User: One residue stands out at this site: a glutamate, acidic and hydrogen-bonding, on a strand where its neighbours include valine, isoleucine and methionine. The target is the polyhydroxyalkanoic acid system protein from Pseudomonadota, perhaps just one domain of it, and the binder is a nanobody. Which of the binder's residues meet that glutamate at the start?
Target sequence: MADLHILREHSLGFAAARKIAFQWAEQAEQDFDMECTYVEGEGLDEVIFKRSGVSGMLQVSDSKFELSAKLGFLLGAFKDKIEAEIVKNLDQLLKPKAAAKAGAKKK
Starting binder: EVQLVESGGGLVQAGGSLRLSCAASGSILSNGFHGWYRQAPGKQRVVVASITDYGEGLYSNSVKGRFTISRDNAKNTVYLQMNSLKPEDTAVYYCWLIADDGQHYWGQGTQVTVSS

A model of the two together, with the target as the first chain:
């Protein structure tokens, strides 16, 4: 069972979305010592990530980001910290810029 | 240690079908993360399909509507049903999984050749 499952829909277009997924992978390598493998496809890219105690993938398409991770063999507050940072990093990358948001219409 | 054995590849005419199997030994496939990637000669390995713990299958655009990923936890096996095959589908197909211990495993690959 995945301990963490995040689904975020988007209308950014695939080119912009894959840049975000790549940035996420770079941040995961830097911030969490993750080993990330970026695999491209046609309209679907995947980041496969792992480290001791964490494994999962981030999938990005033209309409959504989907992250699934297993954290079940991390212990105590370390597990909570890693989970919180994964969620925070993904959500921060998916947020539109505050100033640019003034021109966007909600649907 | 988990070992992955792909099977079901081979030579098929365009428009035909194949079903790839990826059997895992030495571990339990408890709704883990599974996928199929392929590598054509001289190209990089690319995403074909994947399935998560929550059972959602995702597909590259080139295979949507033609390929279906599935799993049978009782047999520790993941499948890729490939219909309406095209010469462009010719590649070595690799399965992978993330086991319950958090480790990533790759199969050795199975050749699929689609003739026109």
């Amino acid at each position: 069972m995945a301990d963490l499952h995040i689904l975020r829909e988007h209308s950014l277009g695939f080119a912009a979305a894959r840049k975000i997924a790549f940035q996420w992978a770079e941040q995961a390598e830097q911030d969490f010592d993750m080993e990330c493998t970026y695999v491209e496809g046609e309209g679907l890219d995947e980041v496969i990530f792992k480290r001791s105690g964490v494994s999962g993938m981030l999938q990005v398409s033209d309409s959504k980001f989907e992250l699934s991770a297993k954290l079940g063999f991390l212990l105590g507050a370390f597990k909570d910290k890693i989970e919180a940072e994964i969620v925070k990093n993904l959500d921060q990358l998916l947020k539109p810029k505050a100033a640019a948001k003034a021109g966007a219409k909600k649907k | 240690e988990v070992q992955l054995v792909e099977s079901g590849g081979g030579l098929v005419q365009a428009g035909g079908s194949l079903r790839l199997s990826c059997a895992a030994s030495g571990s339990i496939l408890s709704n883990g993360f599974h996928g199929w990637y392929r590598q054509a000669p001289g190209k990089q390995r690319v995403v074909v399909a994947s399935i998560t713990d929550y059972g959602e299958g995702l597909y590259s655009n080139s295979v949507k509507g033609r390929f279906t990923i599935s799993r049978d936890n009782a047999k520790n096996t993941v499948y890729l049903q490939m219909n309406s095959l095209k010469p462009e589908d010719t590649a070595v197909y690799y399965c992978w999984l993330i086991a319950d211990d958090g480790q990533h495993y790759w199969g050795q690959g199975t050749q699929v050749t689609v003739s026109s």

Advisor: Counting straight along each chain, the glutamate is the target's Glu46. The binder's Tyr37 and Ser50 hydrogen-bond to it, and Val47 lies against it. Around them, the binder's Phe33 and Trp96 cover Met57, and Asp100 pairs with Lys70. All of this, structures and effects on binding alike, comes from a prediction model and not from any laboratory test.

User: The starting design is the first template, then. Round one is Ser50 to Arg, in CDR2, where the serine hydrogen-bonds to Glu46. May I ask whether this variant should bind worse than the template?

Advisor: Yes, far worse, by the prediction, so the template stays. The model can't settle on a placement for the variant, which leaves no new contacts to read. Arginine's positive charge ought to suit Glu46, so the likelier problem is its bulk in a spot that held a small serine.

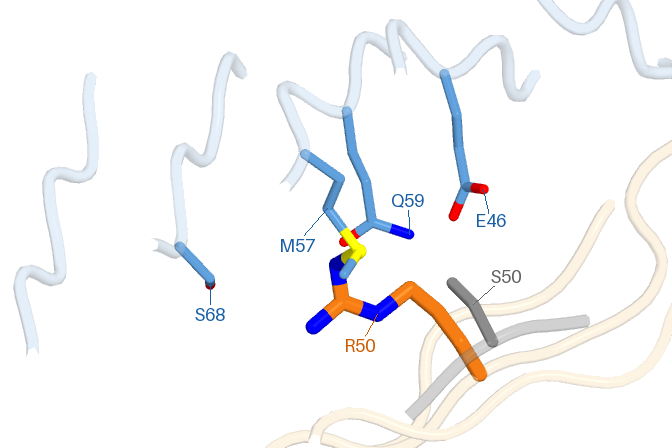
Ser50 to Arg, with the old side chain gray, the new one orange and the target's Glu46, Met57, Gln59 and Ser68 blue. Only one of the repeated predictions is pictured each time, with dashes for its possible hydrogen bonds; the text goes by what most predictions agree on, which may be fewer bonds.

User: Next is Asp101 to Tyr, in CDR3. The aspartate only comes near the target's Phe73. In what direction, if any, would this move binding?

Advisor: No clear direction; predicted binding stays about where it was, and the template is kept. Tyr101 rests against Gly72, but glycine offers little surface, which may be why the new contact adds so little.

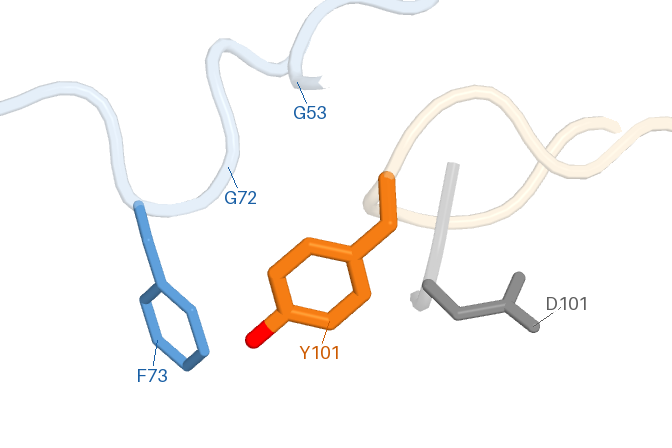
Asp101 to Tyr, with the target's Gly53, Gly72 and Phe73.

User: Now a double replacement: Phe33 to His in CDR1 and Ser50 to Gln in CDR2. Phe33 covers Ala2, Gly56, Met57 and Ser68, while Ser50 holds Glu46. Should this pair go forward?

Advisor: No; it seems to undermine binding badly, as modelled, and the template is unchanged. Again the complex has no reliable placement. Histidine is more polar than phenylalanine and glutamine is larger than serine, so either could hurt, and the pair can't say which does.

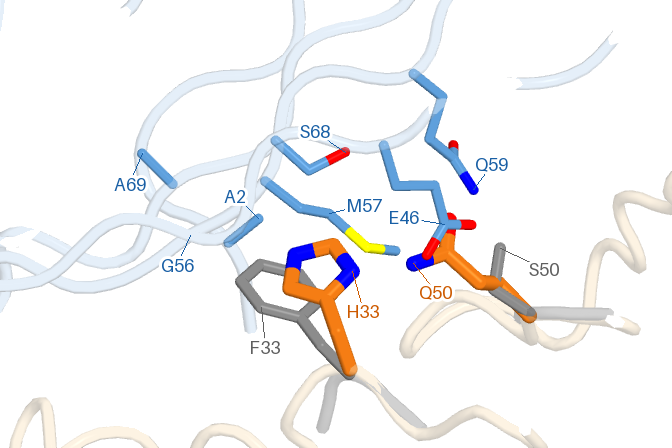
Phe33 to His and Ser50 to Gln, laid onto the earlier design's pose, with the target's Ala2, Glu46, Gly56, Met57, Gln59, Ser68 and Ala69.

User: Phe33 to Ser, then, together with Ala99 to Tyr in CDR3. Ala99 sits near Lys70 without really engaging it. I'm wondering whether this makes a weaker binder.

Advisor: Yes, a weaker one is predicted, and the template stays. Ser33 keeps some contact with Met57 and gains a hydrogen bond to Ser68, but Tyr99 finds no lasting partner. Elsewhere, Asp53 lets go of Met1 and Ala2, and Asp100 loses its salt bridge with Lys70. The small gains, Leu29 against Lys70 and His104 bonding to the backbone of Gly56, don't appear to compensate. Serine's smaller nonpolar surface may contribute, though the two replacements came together.

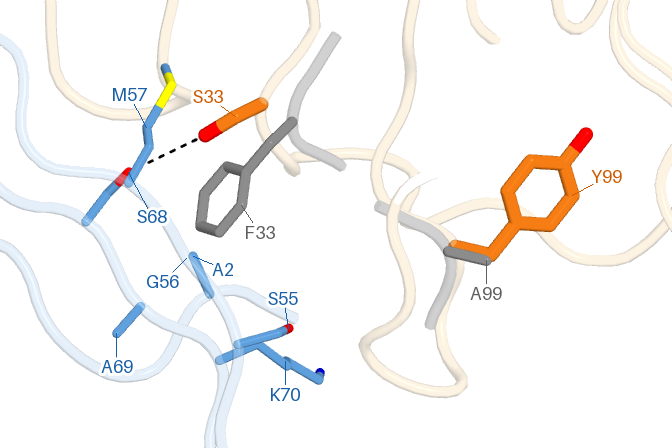
Phe33 to Ser and Ala99 to Tyr, with the target's Ala2, Ser55, Gly56, Met57, Ser68, Ala69 and Lys70.

User: Glu56 to Ser, in CDR2. The glutamate forms a salt bridge with Lys64 but also sits close to Glu66, a like charge. Is binding better after this, or not?

Advisor: Not better, and not worse: about equal in the prediction, so the template is kept. Ser56 has no steady contact. Losing an attraction and a repulsion together may roughly cancel out.

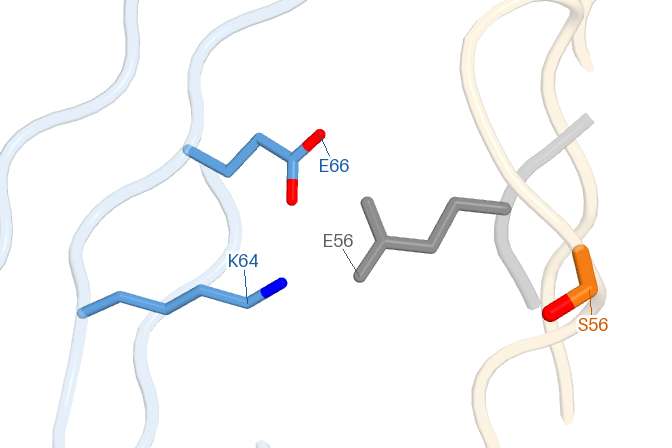
Glu56 to Ser, with the target's Lys64 and Glu66.

User: Two in CDR2 now: Ser50 to Tyr and Leu58 to Pro. Ser50 bonds to Glu46, and Leu58 lies on Leu44 and Gln59. Would this variant bind worse than the template?

Advisor: Yes, much worse, the model expects, and the template holds. It finds no dependable pose. Tyrosine is far bulkier than serine, and proline is rigid and smaller than leucine; this round alone can't divide the blame.

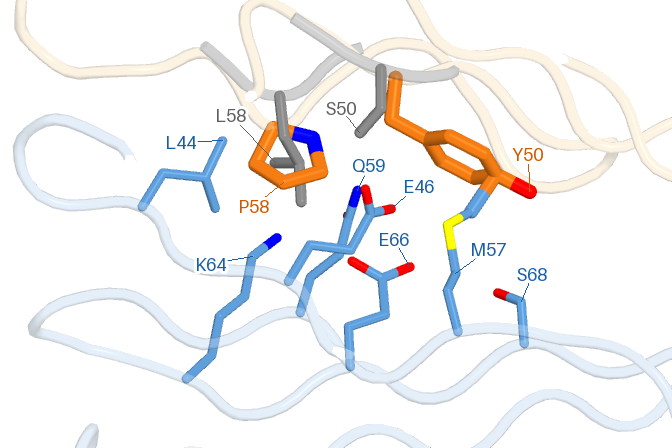
Ser50 to Tyr and Leu58 to Pro, with the target's Leu44, Glu46, Met57, Gln59, Lys64, Glu66 and Ser68.

User: What about going smaller at that position: Ser50 to Ala, with Glu56 to Arg? That takes away the hydroxyl facing Glu46 and puts a positive charge where Glu56 met Lys64. Which way does binding move?

Advisor: Sharply downward, according to the prediction; the template stays. No trustworthy arrangement emerges. Alanine's side chain can't hydrogen-bond to Glu46, and arginine would bring like charge towards Lys64. Either may matter, and they aren't separated.

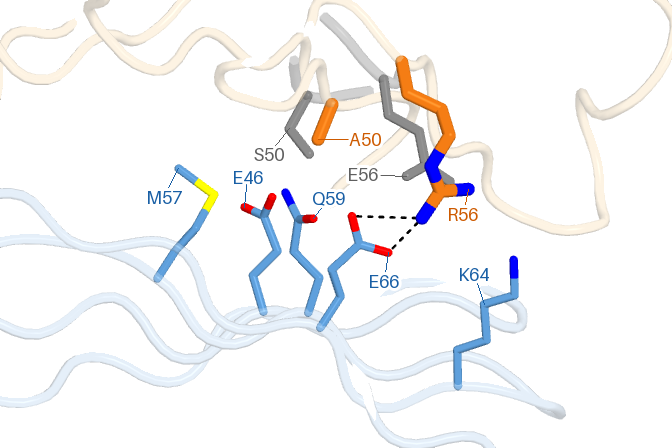
Ser50 to Ala and Glu56 to Arg, with the target's Glu46, Met57, Gln59, Lys64 and Glu66.

User: Ser50 to Tyr by itself, leaving Leu58 in place. Ser50's partner is still Glu46. Does it deserve to go forward?

Advisor: No; alone it is still predicted to bind far worse, so the template remains. The pose is again uncertain. This shows that tyrosine at 50 is enough to cause a collapse, probably through its size, and leaves the effect of proline at 58 unknown.

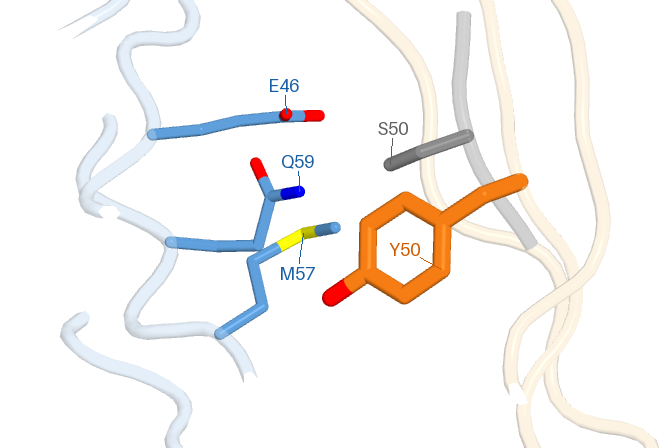
Ser50 to Tyr alone, with the target's Glu46, Met57 and Gln59.

User: Gly32 to Phe, in CDR1 beside Phe33. The glycine has no side chain to offer and only comes near Lys70. Does this make the binder weaker?

Advisor: Not weaker; stronger, by the prediction. Phe32 is carried forward into a new template. It spreads over Met1, Ala2, Gly56, Ser68, Ala69 and the chain of Lys70. Tyr37 and His104 give up Ile48, and Ser60 leaves Glu42, but the added nonpolar surface plausibly outweighs that.

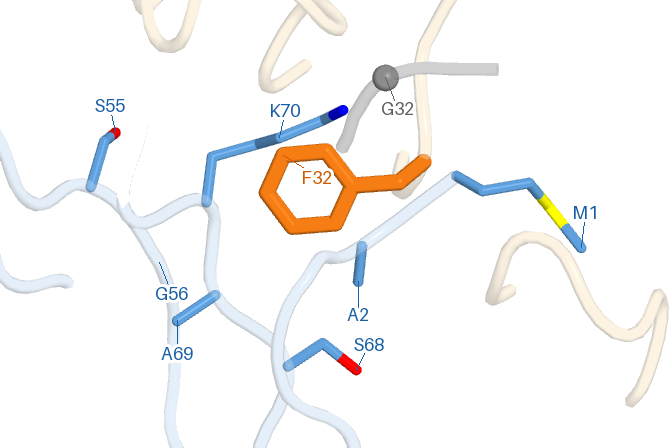
Gly32 to Phe, with the target's Met1, Ala2, Ser55, Gly56, Ser68, Ala69 and Lys70.

User: On that template, Phe33 to Ser again, now with Thr52 to Lys in CDR2. Phe33 now touches only Met57, and Thr52 merely sits near Gln59 and Glu66. Is binding better, or not?

Advisor: Unchanged, more or less, in the model's view, so the template stays. Ser33 hardly meets Met57, while Lys52 forms a salt bridge with Glu66, hydrogen-bonds to Gln59 and lies on Ser68. The lysine's opposite charge may offset what the phenylalanine gave, but the pair doesn't prove it.

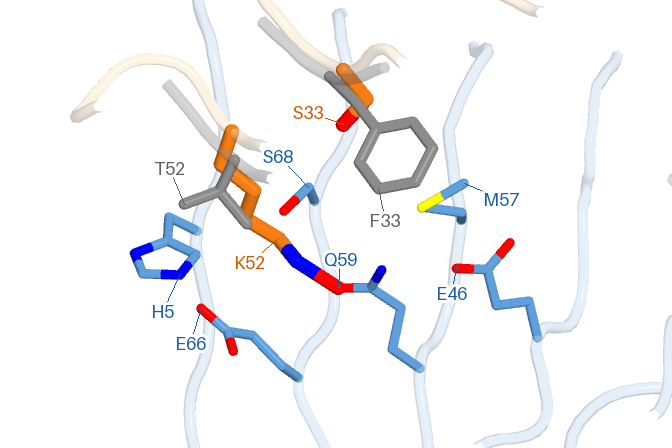
Thr52 to Lys and Phe33 to Ser, with the target's His5, Glu46, Met57, Gln59, Glu66 and Ser68.

User: Ser50 to Thr, with Asp100 to Pro in CDR3. In this template Ser50 bonds to both Glu46 and Gln59, and Asp100 bonds to the backbone of Met1 and lies along Lys70. Should we expect worse binding?

Advisor: Yes, worse is predicted, though without the collapse seen earlier at 50; the template stays. Thr50 keeps Gln59 but loses Glu46, and Pro100 holds nothing. Leu58 also leaves Leu44, while His104 gains Ile48. Proline has no acid to offer Lys70, a likely part of the cost, but the shares can't be split.

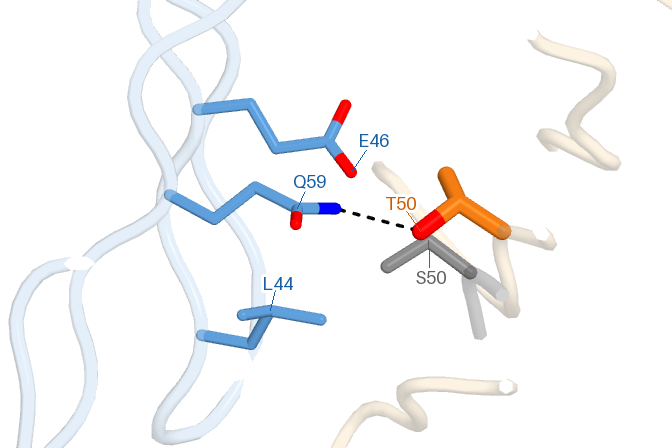
Ser50 to Thr, with the target's Leu44, Glu46 and Gln59.

User: Phe33 to Gly, with His104 to Glu in CDR3. Phe33 covers Met57; His104 lies on Lys50 and hydrogen-bonds to Ser55. Where does binding go?

Advisor: Downward, in the prediction, and the template is kept. Glu104 does form a salt bridge with Lys50, and Phe32 moves onto Met57, Ile98 onto Ile48, and Ala99's backbone bonds to Ser55. Yet Gly33 touches nothing and Asp53 leaves Met1. With so many gains, the contacts don't clearly explain the loss.

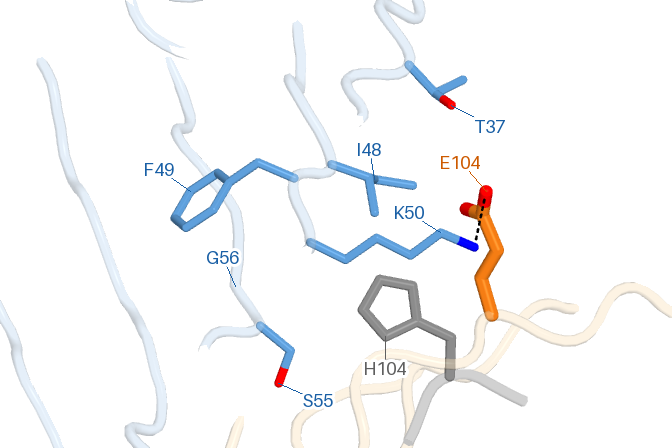
His104 to Glu, with the target's Thr37, Ile48, Phe49, Lys50, Ser55 and Gly56.

User: Tyr54 to Trp in CDR2, with Asp100 to Ala. Tyr54 rests on His5, and Asp100 has the Met1 and Lys70 contacts. Is this pair worth taking forward?

Advisor: No; it is modelled as the weaker binder, so the template stays. Trp54 still rests on His5, whereas Ala100 has no steady partner and Asp53 loses Met1. The missing acid near Lys70 is a reasonable suspect, not an isolated one.

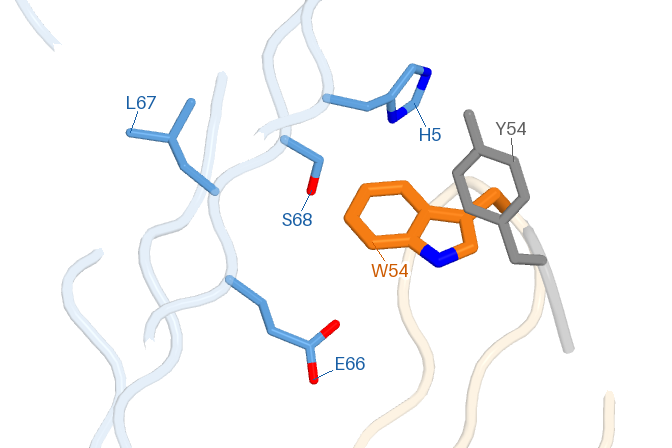
Tyr54 to Trp, with the target's His5, Glu66, Leu67 and Ser68.

User: Phe33 to Trp and Ser50 to Phe, two larger aromatics. The old residues touch Met57, and Glu46 with Gln59. Would that be a weaker binder?

Advisor: Yes, far weaker, the model predicts, and the template is untouched. No placement can be relied on. Phe50 is bulky and can't replace serine's hydrogen bonds, which may be reason enough; tryptophan's part stays unknown.

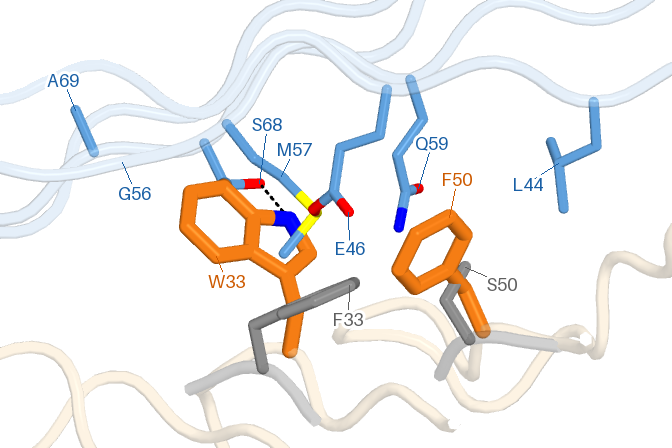
Phe33 to Trp and Ser50 to Phe, with the target's Leu44, Glu46, Gly56, Met57, Gln59, Ser68 and Ala69.

User: Leu58 to Ser, with His104 to Leu. Leu58 lies on Leu44 and Gln59; His104 on Lys50, with its bond to Ser55. Better, or not?

Advisor: Better, as predicted, and both replacements enter the new template. Ser58 hydrogen-bonds to Gln59, and Leu104 covers Ile48 and Lys50. Phe33 shifts from Met57 to Ala69 and Lys70, and Tyr37 regains Ile48, while Phe32 leaves Lys70 and Ser62 loses a bond to Glu42. A nonpolar leucine suits Ile48, but the credit belongs to the pair.

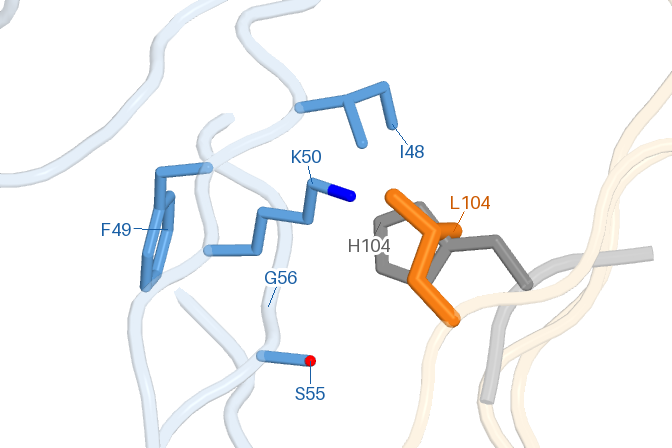
His104 to Leu, with the target's Ile48, Phe49, Lys50, Ser55 and Gly56.

User: Asp53 to Lys in CDR2, with Leu104 to Phe. Asp53 has no steady contact in this template, and Leu104 covers Ile48 and Lys50. Does this bind worse than the template?

Advisor: Yes, somewhat worse binding is expected, and the template stays. Lys53 gains a salt bridge with Asp3, but Phe104 keeps only Ile48, and Trp96 loses it. The larger ring may crowd Trp96, though the lysine could also be at fault.

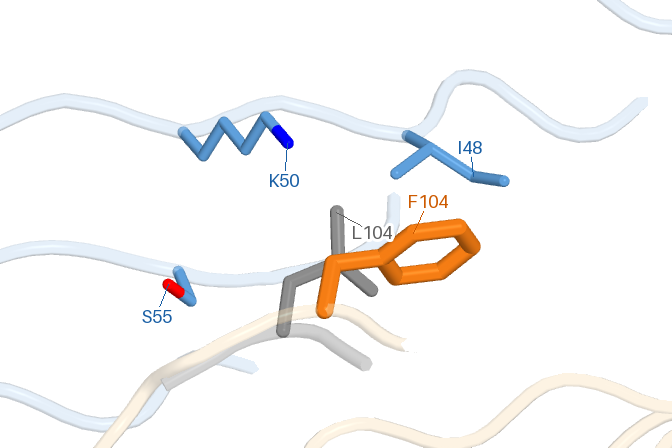
Leu104 to Phe, with the target's Ile48, Lys50 and Ser55.

User: Tyr54 to Glu, with Ile98 to Leu in CDR3. Tyr54 rests on His5; Ile98 on Ser55, Gly56 and Lys70. Which way, if any, does binding move?

Advisor: Upward, by the prediction, so both are carried forward. Glu54 lies against Met1, and Leu98 reaches Ile48 while keeping Ser55 and Gly56. The whole pose shifts: Phe32 gains Ala2, Ser55 and Ser68, while Phe33 leaves Ala69 and Lys70 and Tyr37 leaves Ile48. With that much movement, the contacts don't single out a cause.

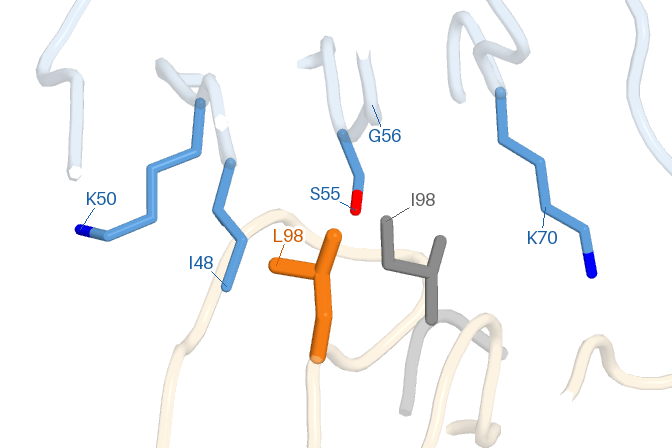
Ile98 to Leu, with the target's Ile48, Lys50, Ser55, Gly56 and Lys70.

User: Which design stands as the best, and what does this target want from a binder?

Advisor: The best is that latest template, with Phe32, Glu54, Ser58, Leu98 and Leu104, predicted to bind far better than the starting design.
Best design: EVQLVESGGGLVQAGGSLRLSCAASGSILSNFFHGWYRQAPGKQRVVVASITDEGEGSYSNSVKGRFTISRDNAKNTVYLQMNSLKPEDTAVYYCWLLADDGQLYWGQGTQVTVSS

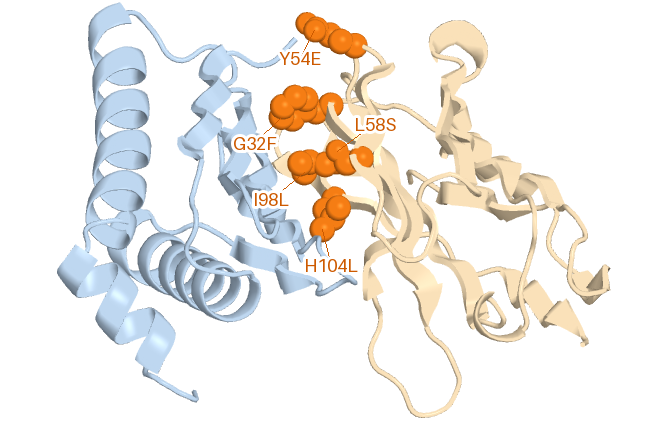
The whole final complex, target pale blue and binder pale orange, with the side chains that differ from the start as orange spheres.

Advisor: The predictions favor a small, hydrogen-bonding residue at binder position 50, where serine meets the target's Glu46 and Gln59. Arginine and tyrosine each fail there alone; glutamine, phenylalanine, alanine and threonine also fare worse, but always in company.

At 32, a large aromatic pays: phenylalanine improves predicted binding by itself, over Ala2, Ser55, Ser68, Ala69 and Lys70. Position 33 is less settled. Phenylalanine is retained and covers Met57, yet serine costs nothing overall when Lys52 comes with it.

Near Ile48, leucines at 98 and 104 suit the nonpolar surface, though each arrived with a partner; glutamate and phenylalanine at 104 belong to losing pairs. An acid at 100 is worth keeping for Lys70, since proline and alanine there both accompany losses. Serine at 58 and glutamate at 54 sit in improved designs, but their own shares are unknown.

Positions 56 and 101 seem tolerant, given that serine and tyrosine, respectively, change little. Above all, avoid bulk at 50, and don't count on a new salt bridge to rescue a design: several appear here without any predicted gain.